Scientist: The target is a bacterial response regulator, possibly just one domain of it: MSEQPIDQPNDPSLKQPISIVLIEDNPTDAELTIRALRRGRIGNNIQLLQDGAEALDFLFCRGEYTHRSMRNQPKVILLDLKLPRVSGLEVLRELKSDPRTQMIQLWC

The starting nanobody, numbered sequentially rather than by an antibody scheme, is: DVQLVESGGGLVQPGGSLRLSCAASESISSINPLAWYRQGPGEQRELVAVIPSDGSTKYADSVKGRFTISRDNAKNMVYLLMSNLRPEDTAVYYCNRRHIYPWGQGTQVTVSS

In silico complex, binder last:
Amino acid sequence: MSEQPIDQPNDPSLKQPISIVLIEDNPTDAELTIRALRRGRIGNNIQLLQDGAEALDFLFCRGEYTHRSMRNQPKVILLDLKLPRVSGLEVLRELKSDPRTQMIQLWC
Amino acid sequence: DVQLVESGGGLVQPGGSLRLSCAASESISSINPLAWYRQGPGEQRELVAVIPSDGSTKYADSVKGRFTISRDNAKNMVYLLMSNLRPEDTAVYYCNRRHIYPWGQGTQVTVSS
């Protein structure tokens, strides 16, 4: 018997957890925020995403992030709603409307 | 946590070559993608090259044809081979899992006549 069970977990992203996703287009604000988080000991493995489209690709495992798993979601998303135009609000709407992401703690 | 340590920088004349190395503290076979970034004096950090696990590499326009990113999963290494270097390639070069903090210390490349 050389076959393994189909549902056996073999998800490499579970070895590389992401604690916080920061969605912020201004690099200076992002650096200050990350510095503050790291001083508070909550700041390892912080993913910076600098636009809303990239953020949706990341969180929904699309585009350049198809290697990610929906099981490796951050504990907290820090979302700057003042991304260019309405893109922050679009990210918020998408996250709240999908049962796979709606329970992630979101701070605006 | 995976730590990525950059090395191989130095002073080089225009037209010269360098190979940068990125050593991972854990297996990189499960890390996808891996990338090189650089930050010049007074500049923002910019993406230089990306290598996904499937090998479909991507480069910034400013380095296409001169730089080559590669990975050696058995040695847990990522490399950036830089050829035909120009003064504008002067920067601190970083290896990262695509914009995940913390960043490493980087390795300085200086291209000067």

Where does it sit?

Colleague: Its CDR3 lies along the target strand from N45 to L48, pairing backbone to backbone, and reaches the target's helical I34 and R38 and its loop residue E64. CDR1 approaches the target's P12, Q16 and H67. All structures and binding effects here are computed estimates that only experiments could confirm.

Scientist: The first round is H99->R/I100->F in CDR3. H99 hydrogen-bonds to the target's Q47 and L48, and I100 rests against I18, N45 and Q47. Is predicted binding better, worse or the same?

Colleague: Far worse. The variant has no reliable docked position, so there are no new contacts to read. Both replacements add bulk along the strand, but their effects can't be separated.

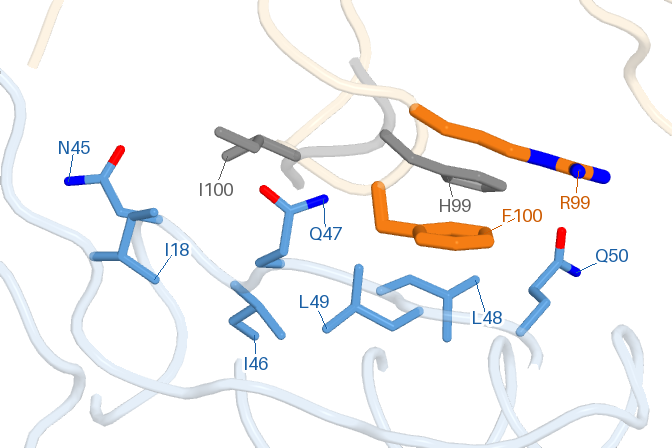
H99->R/I100->F overlaid on the earlier pose near N45 to Q50, with old side chains gray, new ones orange and target residues blue. In every panel, a dashed line is a polar contact in that particular model; the discussion ignores those that don't recur across predictions.

Scientist: Suppose we swap in R97->Y/Y101->W. R97 only grazes the target's Q16 and N45. Y101 hydrogen-bonds to E31, touches I34 and L48, and pairs with the backbone of N45 and I46. An upgrade?

Colleague: No, a large predicted downgrade, with no dependable pose. Either the lost charge or the larger ring at 101 could be responsible.

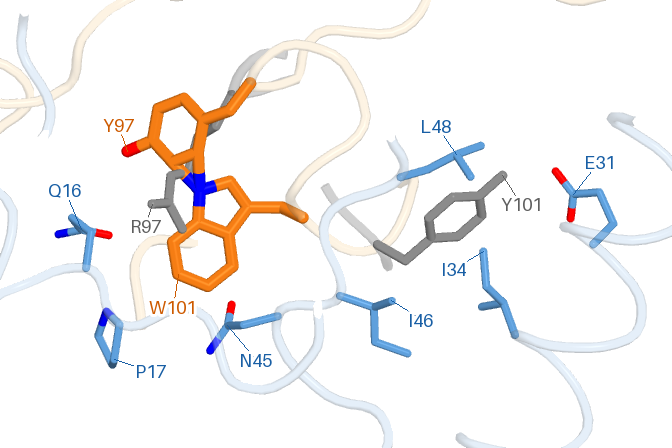
R97->Y/Y101->W overlaid on the earlier pose near target Q16, E31, I34 and L48.

Scientist: S30 and P33 in CDR1 touch the target's P12 and H67, respectively. If I introduce S30->Y/P33->G/Y101->V, does binding go down?

Colleague: Yes, it is predicted to drop sharply, and the docking becomes uncertain. Glycine may loosen CDR1 and valine may fall short of I34, but this round isolates neither.

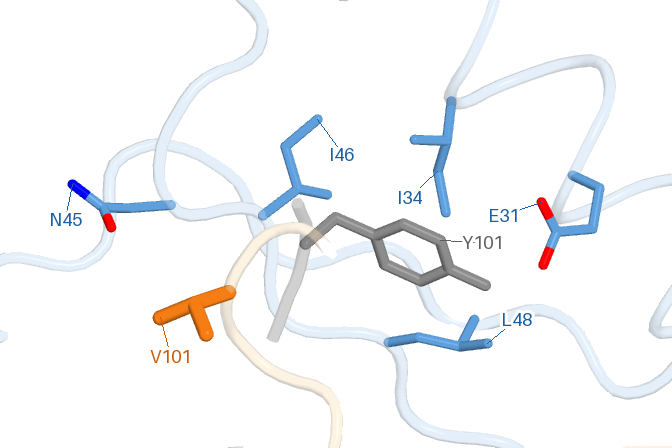
Y101->V overlaid on the earlier pose near target E31, I34 and L48.

Scientist: Give me a call on Y101->K alone, at that spot between the target's E31, I34 and L48: keep, cut or indifferent?

Colleague: Cut; predicted binding worsens greatly, and no convincing pose emerges. Lysine could in principle pair with E31, but I infer that a flexible, charged chain covers I34 and L48 poorly compared with a ring.

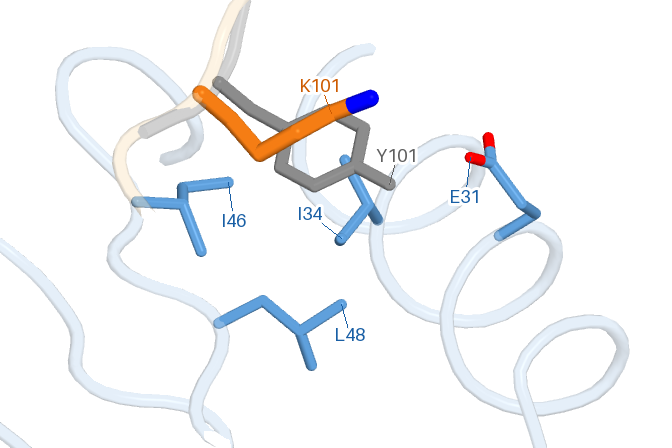
Y101->K overlaid on the earlier pose near target E31, I34, I46 and L48.

Scientist: How does R97->I/Y101->I compare with the current lead, still our starting design? It replaces the arginine near the target's Q16 and the ring against I34.

Colleague: Far worse, by prediction, with no trustworthy placement. Isoleucine is hydrophobic but supplies neither a charge nor a flat face, and either loss might matter.

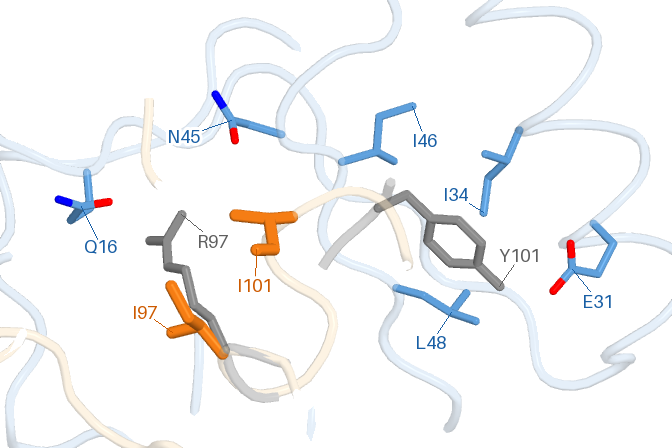
R97->I/Y101->I overlaid on the earlier pose near target Q16, E31, I34 and L48.

Scientist: Would I31->V/P102->I be an upgrade? The binder's I31 brushes the target's Q16, and P102 leans on R38.

Colleague: No, a steep predicted downgrade, and the binder finds no settled position. Proline may hold the end of CDR3 in shape, though the valine could also contribute.

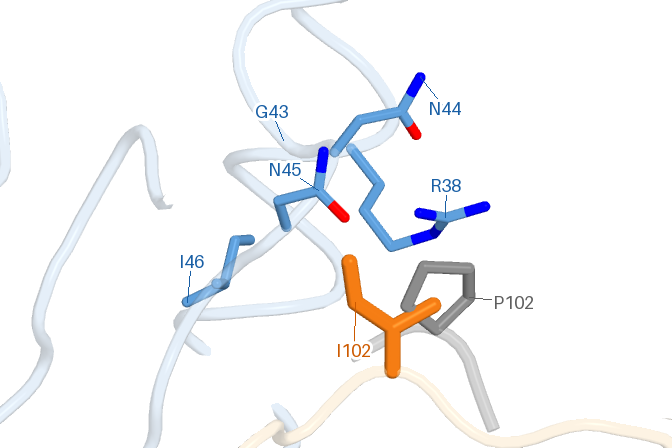
P102->I overlaid on the earlier pose near target R38, N44 and N45.

Scientist: If I introduce I31->L/H99->N/I100->F, does binding fall? Those are the light contact with the target's Q16 and the two residues along Q47 and L48.

Colleague: No, it is predicted to rise, and this becomes the current lead. L31 settles against Q16. N99 retains the backbone pairing with L48 and trades the Q47 hydrogen bond for one to Q50, while F100 lies over N45, I46 and Q47. The binder's P33 gains contact with Y65, although Y101 loses its bond to N45 and P102 leaves R38.

No single replacement gets the credit. Still, F100 also appears in the first round, so the trouble there may be R99 or that particular combination.

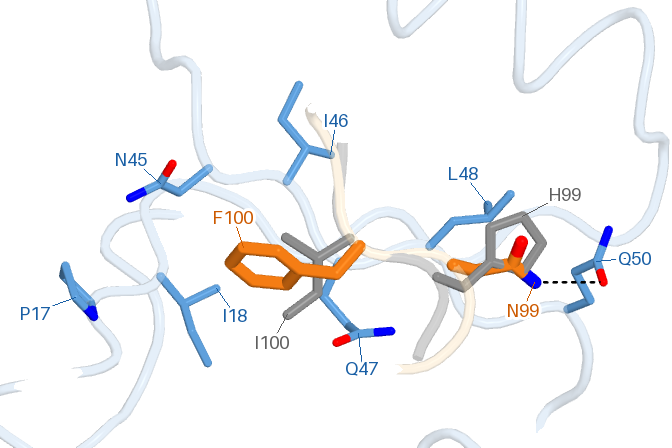
H99->N/I100->F beside target N45, I46, Q47, L48 and Q50.

Scientist: Keep, cut or indifferent on Y101->L? In this lead, the tyrosine still meets the target's E31, I34, I46 and L48.

Colleague: Cut; modelled binding worsens greatly, and the pose is no longer credible. Since this is a lone replacement, it suggests that hydrophobicity is not enough and the site favors an aromatic shape.

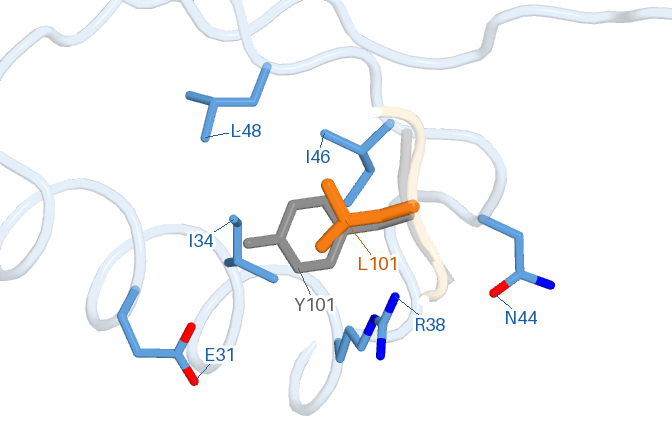
Y101->L near target E31, I34, R38 and L48.

Scientist: S29 in CDR1 has no lasting contact with the target. Is S29->P better, worse or the same?

Colleague: Better in the predictions, so it joins the current lead. P29 has no lasting contact either, so contacts don't explain the gain. Proline restricts the backbone and might hold CDR1 in a useful shape.

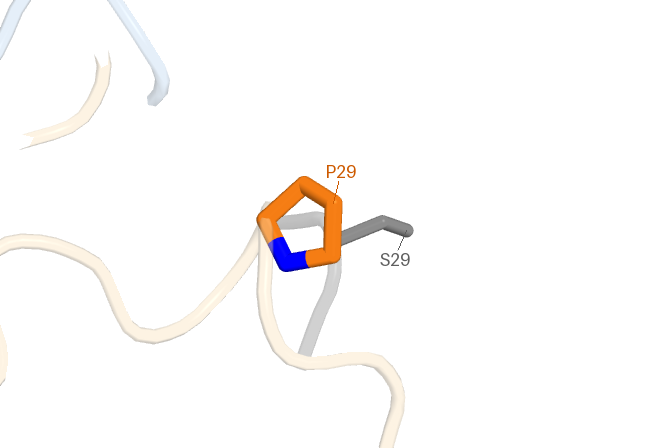
S29->P, with no target residue close enough to be drawn.

Scientist: Suppose we swap in R98->L. The arginine makes a salt bridge to the target's E64 and a backbone hydrogen bond to Q47. Is that an upgrade?

Colleague: No, a large predicted downgrade. L98 keeps the Q47 bond and touches Y65, and the binder's S30 and L31 gain contact with P12 and Q16, but the salt bridge is gone. Extra packing apparently can't make up for removing a positive charge near the acidic E54 and E64.

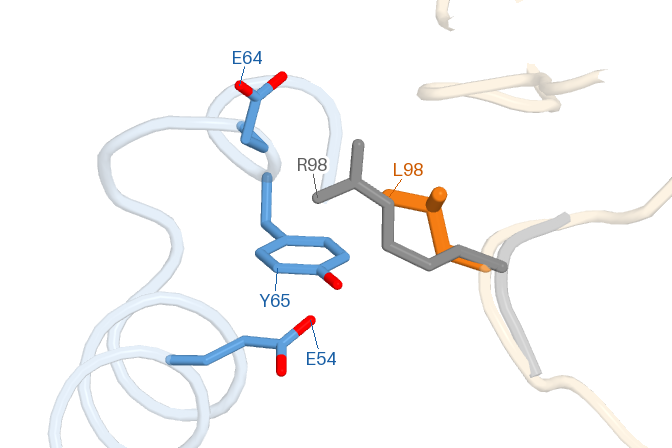
R98->L near target E54, E64 and Y65.

Scientist: With E26->Q/N32->I/P102->L, does binding go down? In the current lead, E26 forms a salt bridge with the target's K15, N32 skims H67, and P102 is back against R38.

Colleague: Yes, it drops heavily in the model, leaving no reliable arrangement. A charge pair, a polar side chain and a rigid proline all go at once, so the cause stays open.

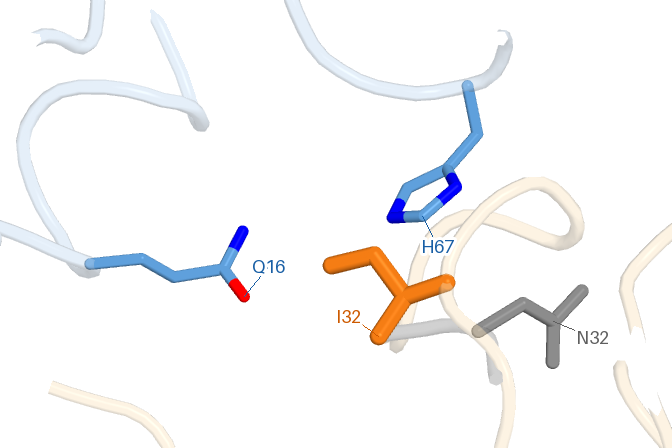
N32->I overlaid on the earlier pose near target Q16 and H67.

Scientist: What is your call on Y101->W alone? The tyrosine hydrogen-bonds to the target's E31 and touches I34, I46 and L48.

Colleague: Indifferent; predicted binding is about flat, so Y101 stays. Tryptophan loses the E31 bond but keeps I34, L48 and the backbone pairing with I46, and it reaches R38. That suggests the ring matters more than the hydroxyl. It also casts suspicion on R97->Y in the second round, though that binder differs elsewhere.

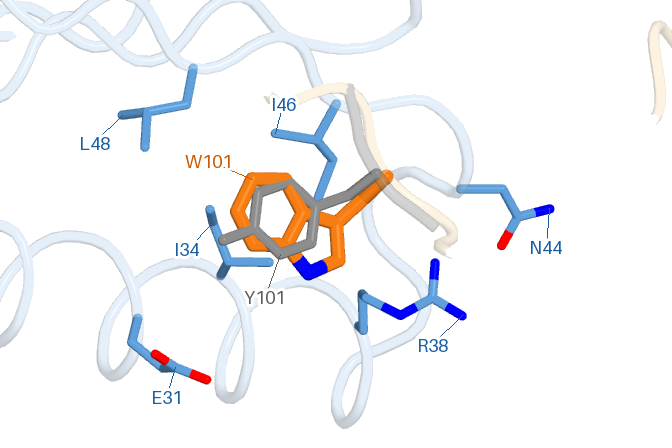
Y101->W near target E31, I34, R38 and L48.

Scientist: R97 now hydrogen-bonds to the target's Q16. Is R97->K better, worse or the same?

Colleague: Worse, as computed. Lysine keeps both the charge and the Q16 bond, so the contacts don't account for it. Arginine's broader, flat tip may fit better or help support the loop.

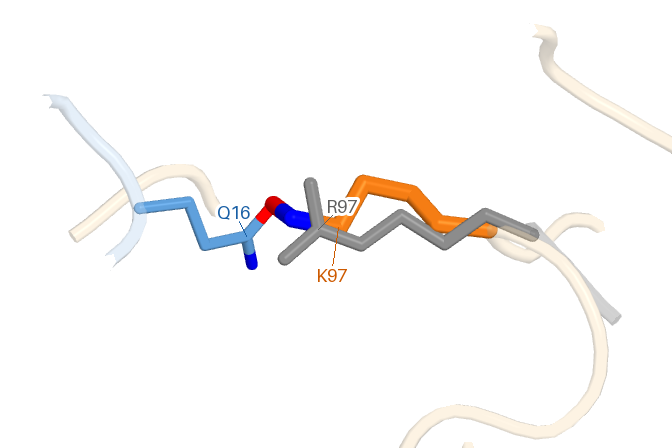
R97->K beside target Q16.

Scientist: And would R97->L, at that same contact with Q16, be an upgrade?

Colleague: No, a major predicted downgrade. Leucine makes no steady contact with the target. It costs more than lysine does, which suggests this position needs a long side chain that can donate hydrogen bonds.

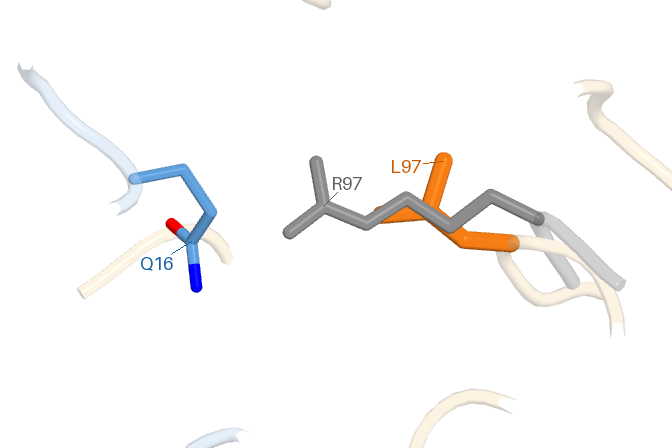
R97->L beside target Q16.

Scientist: If I introduce N32->S/R98->K, does binding decline? N32 has only a glancing contact with the target's H67, while R98 engages E64 and Q47.

Colleague: No, predicted binding goes up, and both enter the current lead. S32 makes a backbone hydrogen bond to H67, perhaps because a smaller residue lets the loop approach. K98 keeps the Q47 bond but not the E64 salt bridge, and Y101 loses its bond to E31.

So that salt bridge seems dispensable here. Unlike leucine, lysine preserves positive charge near the acidic patch, which may be enough. We can't tell which replacement brings the gain.

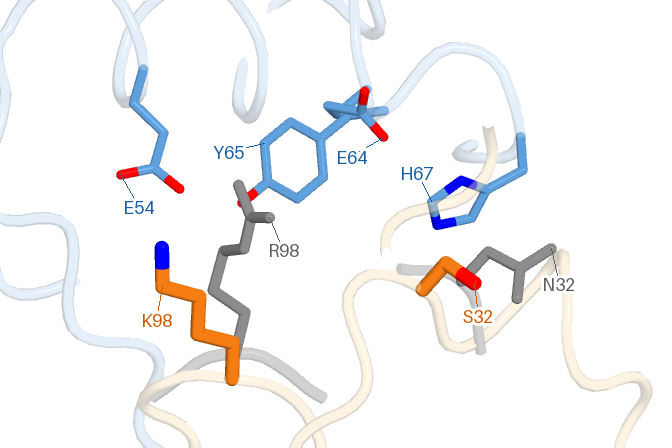
N32->S/R98->K near target E54, E64, Y65 and H67.

Scientist: Keep, cut or indifferent on N99->F/Y101->V? N99 bonds to the target's L48 and Q50, and Y101 touches I34 while pairing with N45 and I46.

Colleague: Cut; expected binding worsens greatly. The binder shifts, putting F99 against the target's L22, L78, L79 and C108, and V101 against W107. Both residues leave the strand, and these new hydrophobic contacts apparently don't compensate.

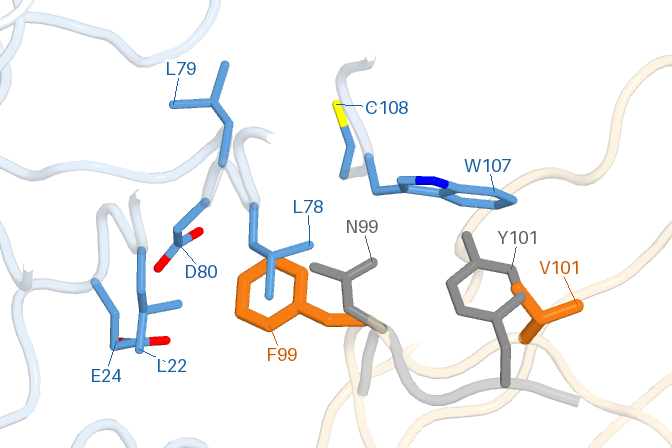
N99->F/Y101->V near target L22, L78, L79, W107 and C108, with the old binder overlaid on the new pose.

Scientist: How does R97->F/Y101->V compare with the current lead? R97 is only lightly touching the target's Q16 here, and Y101 holds I34 and the strand.

Colleague: Far worse, in the prediction, with no well-defined pose. Their shares are unknown, but the result fits the lone replacements that remove the charge at 97 or the ring at 101.

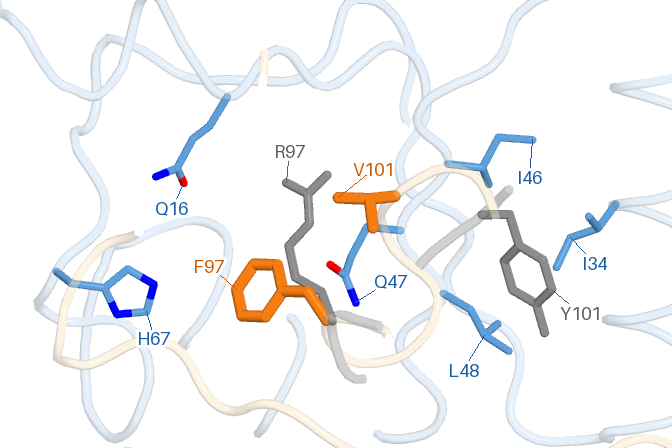
R97->F/Y101->V overlaid on the earlier pose near target Q16, I34, I46 and L48.

Scientist: Which design comes out best overall?

Colleague: The one carrying S29->P/I31->L/N32->S/R98->K/H99->N/I100->F. It is predicted to bind far better than the start, with a confidently modelled interface: DVQLVESGGGLVQPGGSLRLSCAASESIPSLSPLAWYRQGPGEQRELVAVIPSDGSTKYADSVKGRFTISRDNAKNMVYLLMSNLRPEDTAVYYCNRKNFYPWGQGTQVTVSS

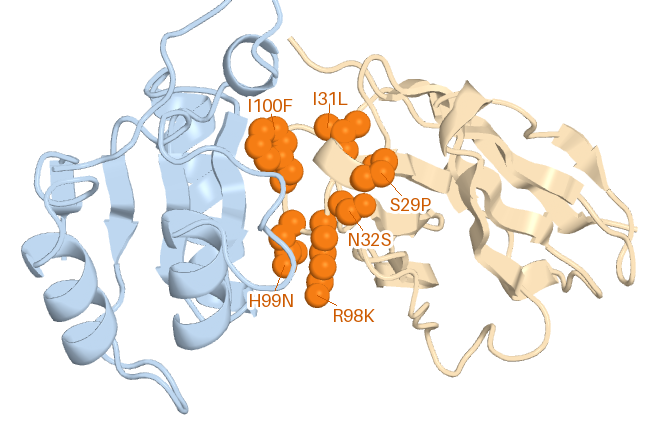
The final complex, with the target pale blue, the binder pale orange and side chains that differ from the start as orange spheres.

Scientist: So what does this target want from a binder?

Colleague: The predictions favor a CDR3 whose residues 98 to 101 run along the target's N45 to L48, held by backbone hydrogen bonds. Position 101 needs an aromatic ring against I34, either tyrosine or tryptophan. They favor arginine at 97 near Q16 and a positive charge at 98. A small polar asparagine at 99 reaching Q50 and phenylalanine over the strand at 100 do well together.

In CDR1, they favor proline at 29, with support from leucine at 31 against Q16 and serine at 32 by H67, though those two appear only in combined replacements.

Avoid aliphatic or charged residues at 101 and hydrophobic ones at 97 or 98. Be wary of bulky residues at 99 and of replacing P102, although the predicted losses there always involve other changes.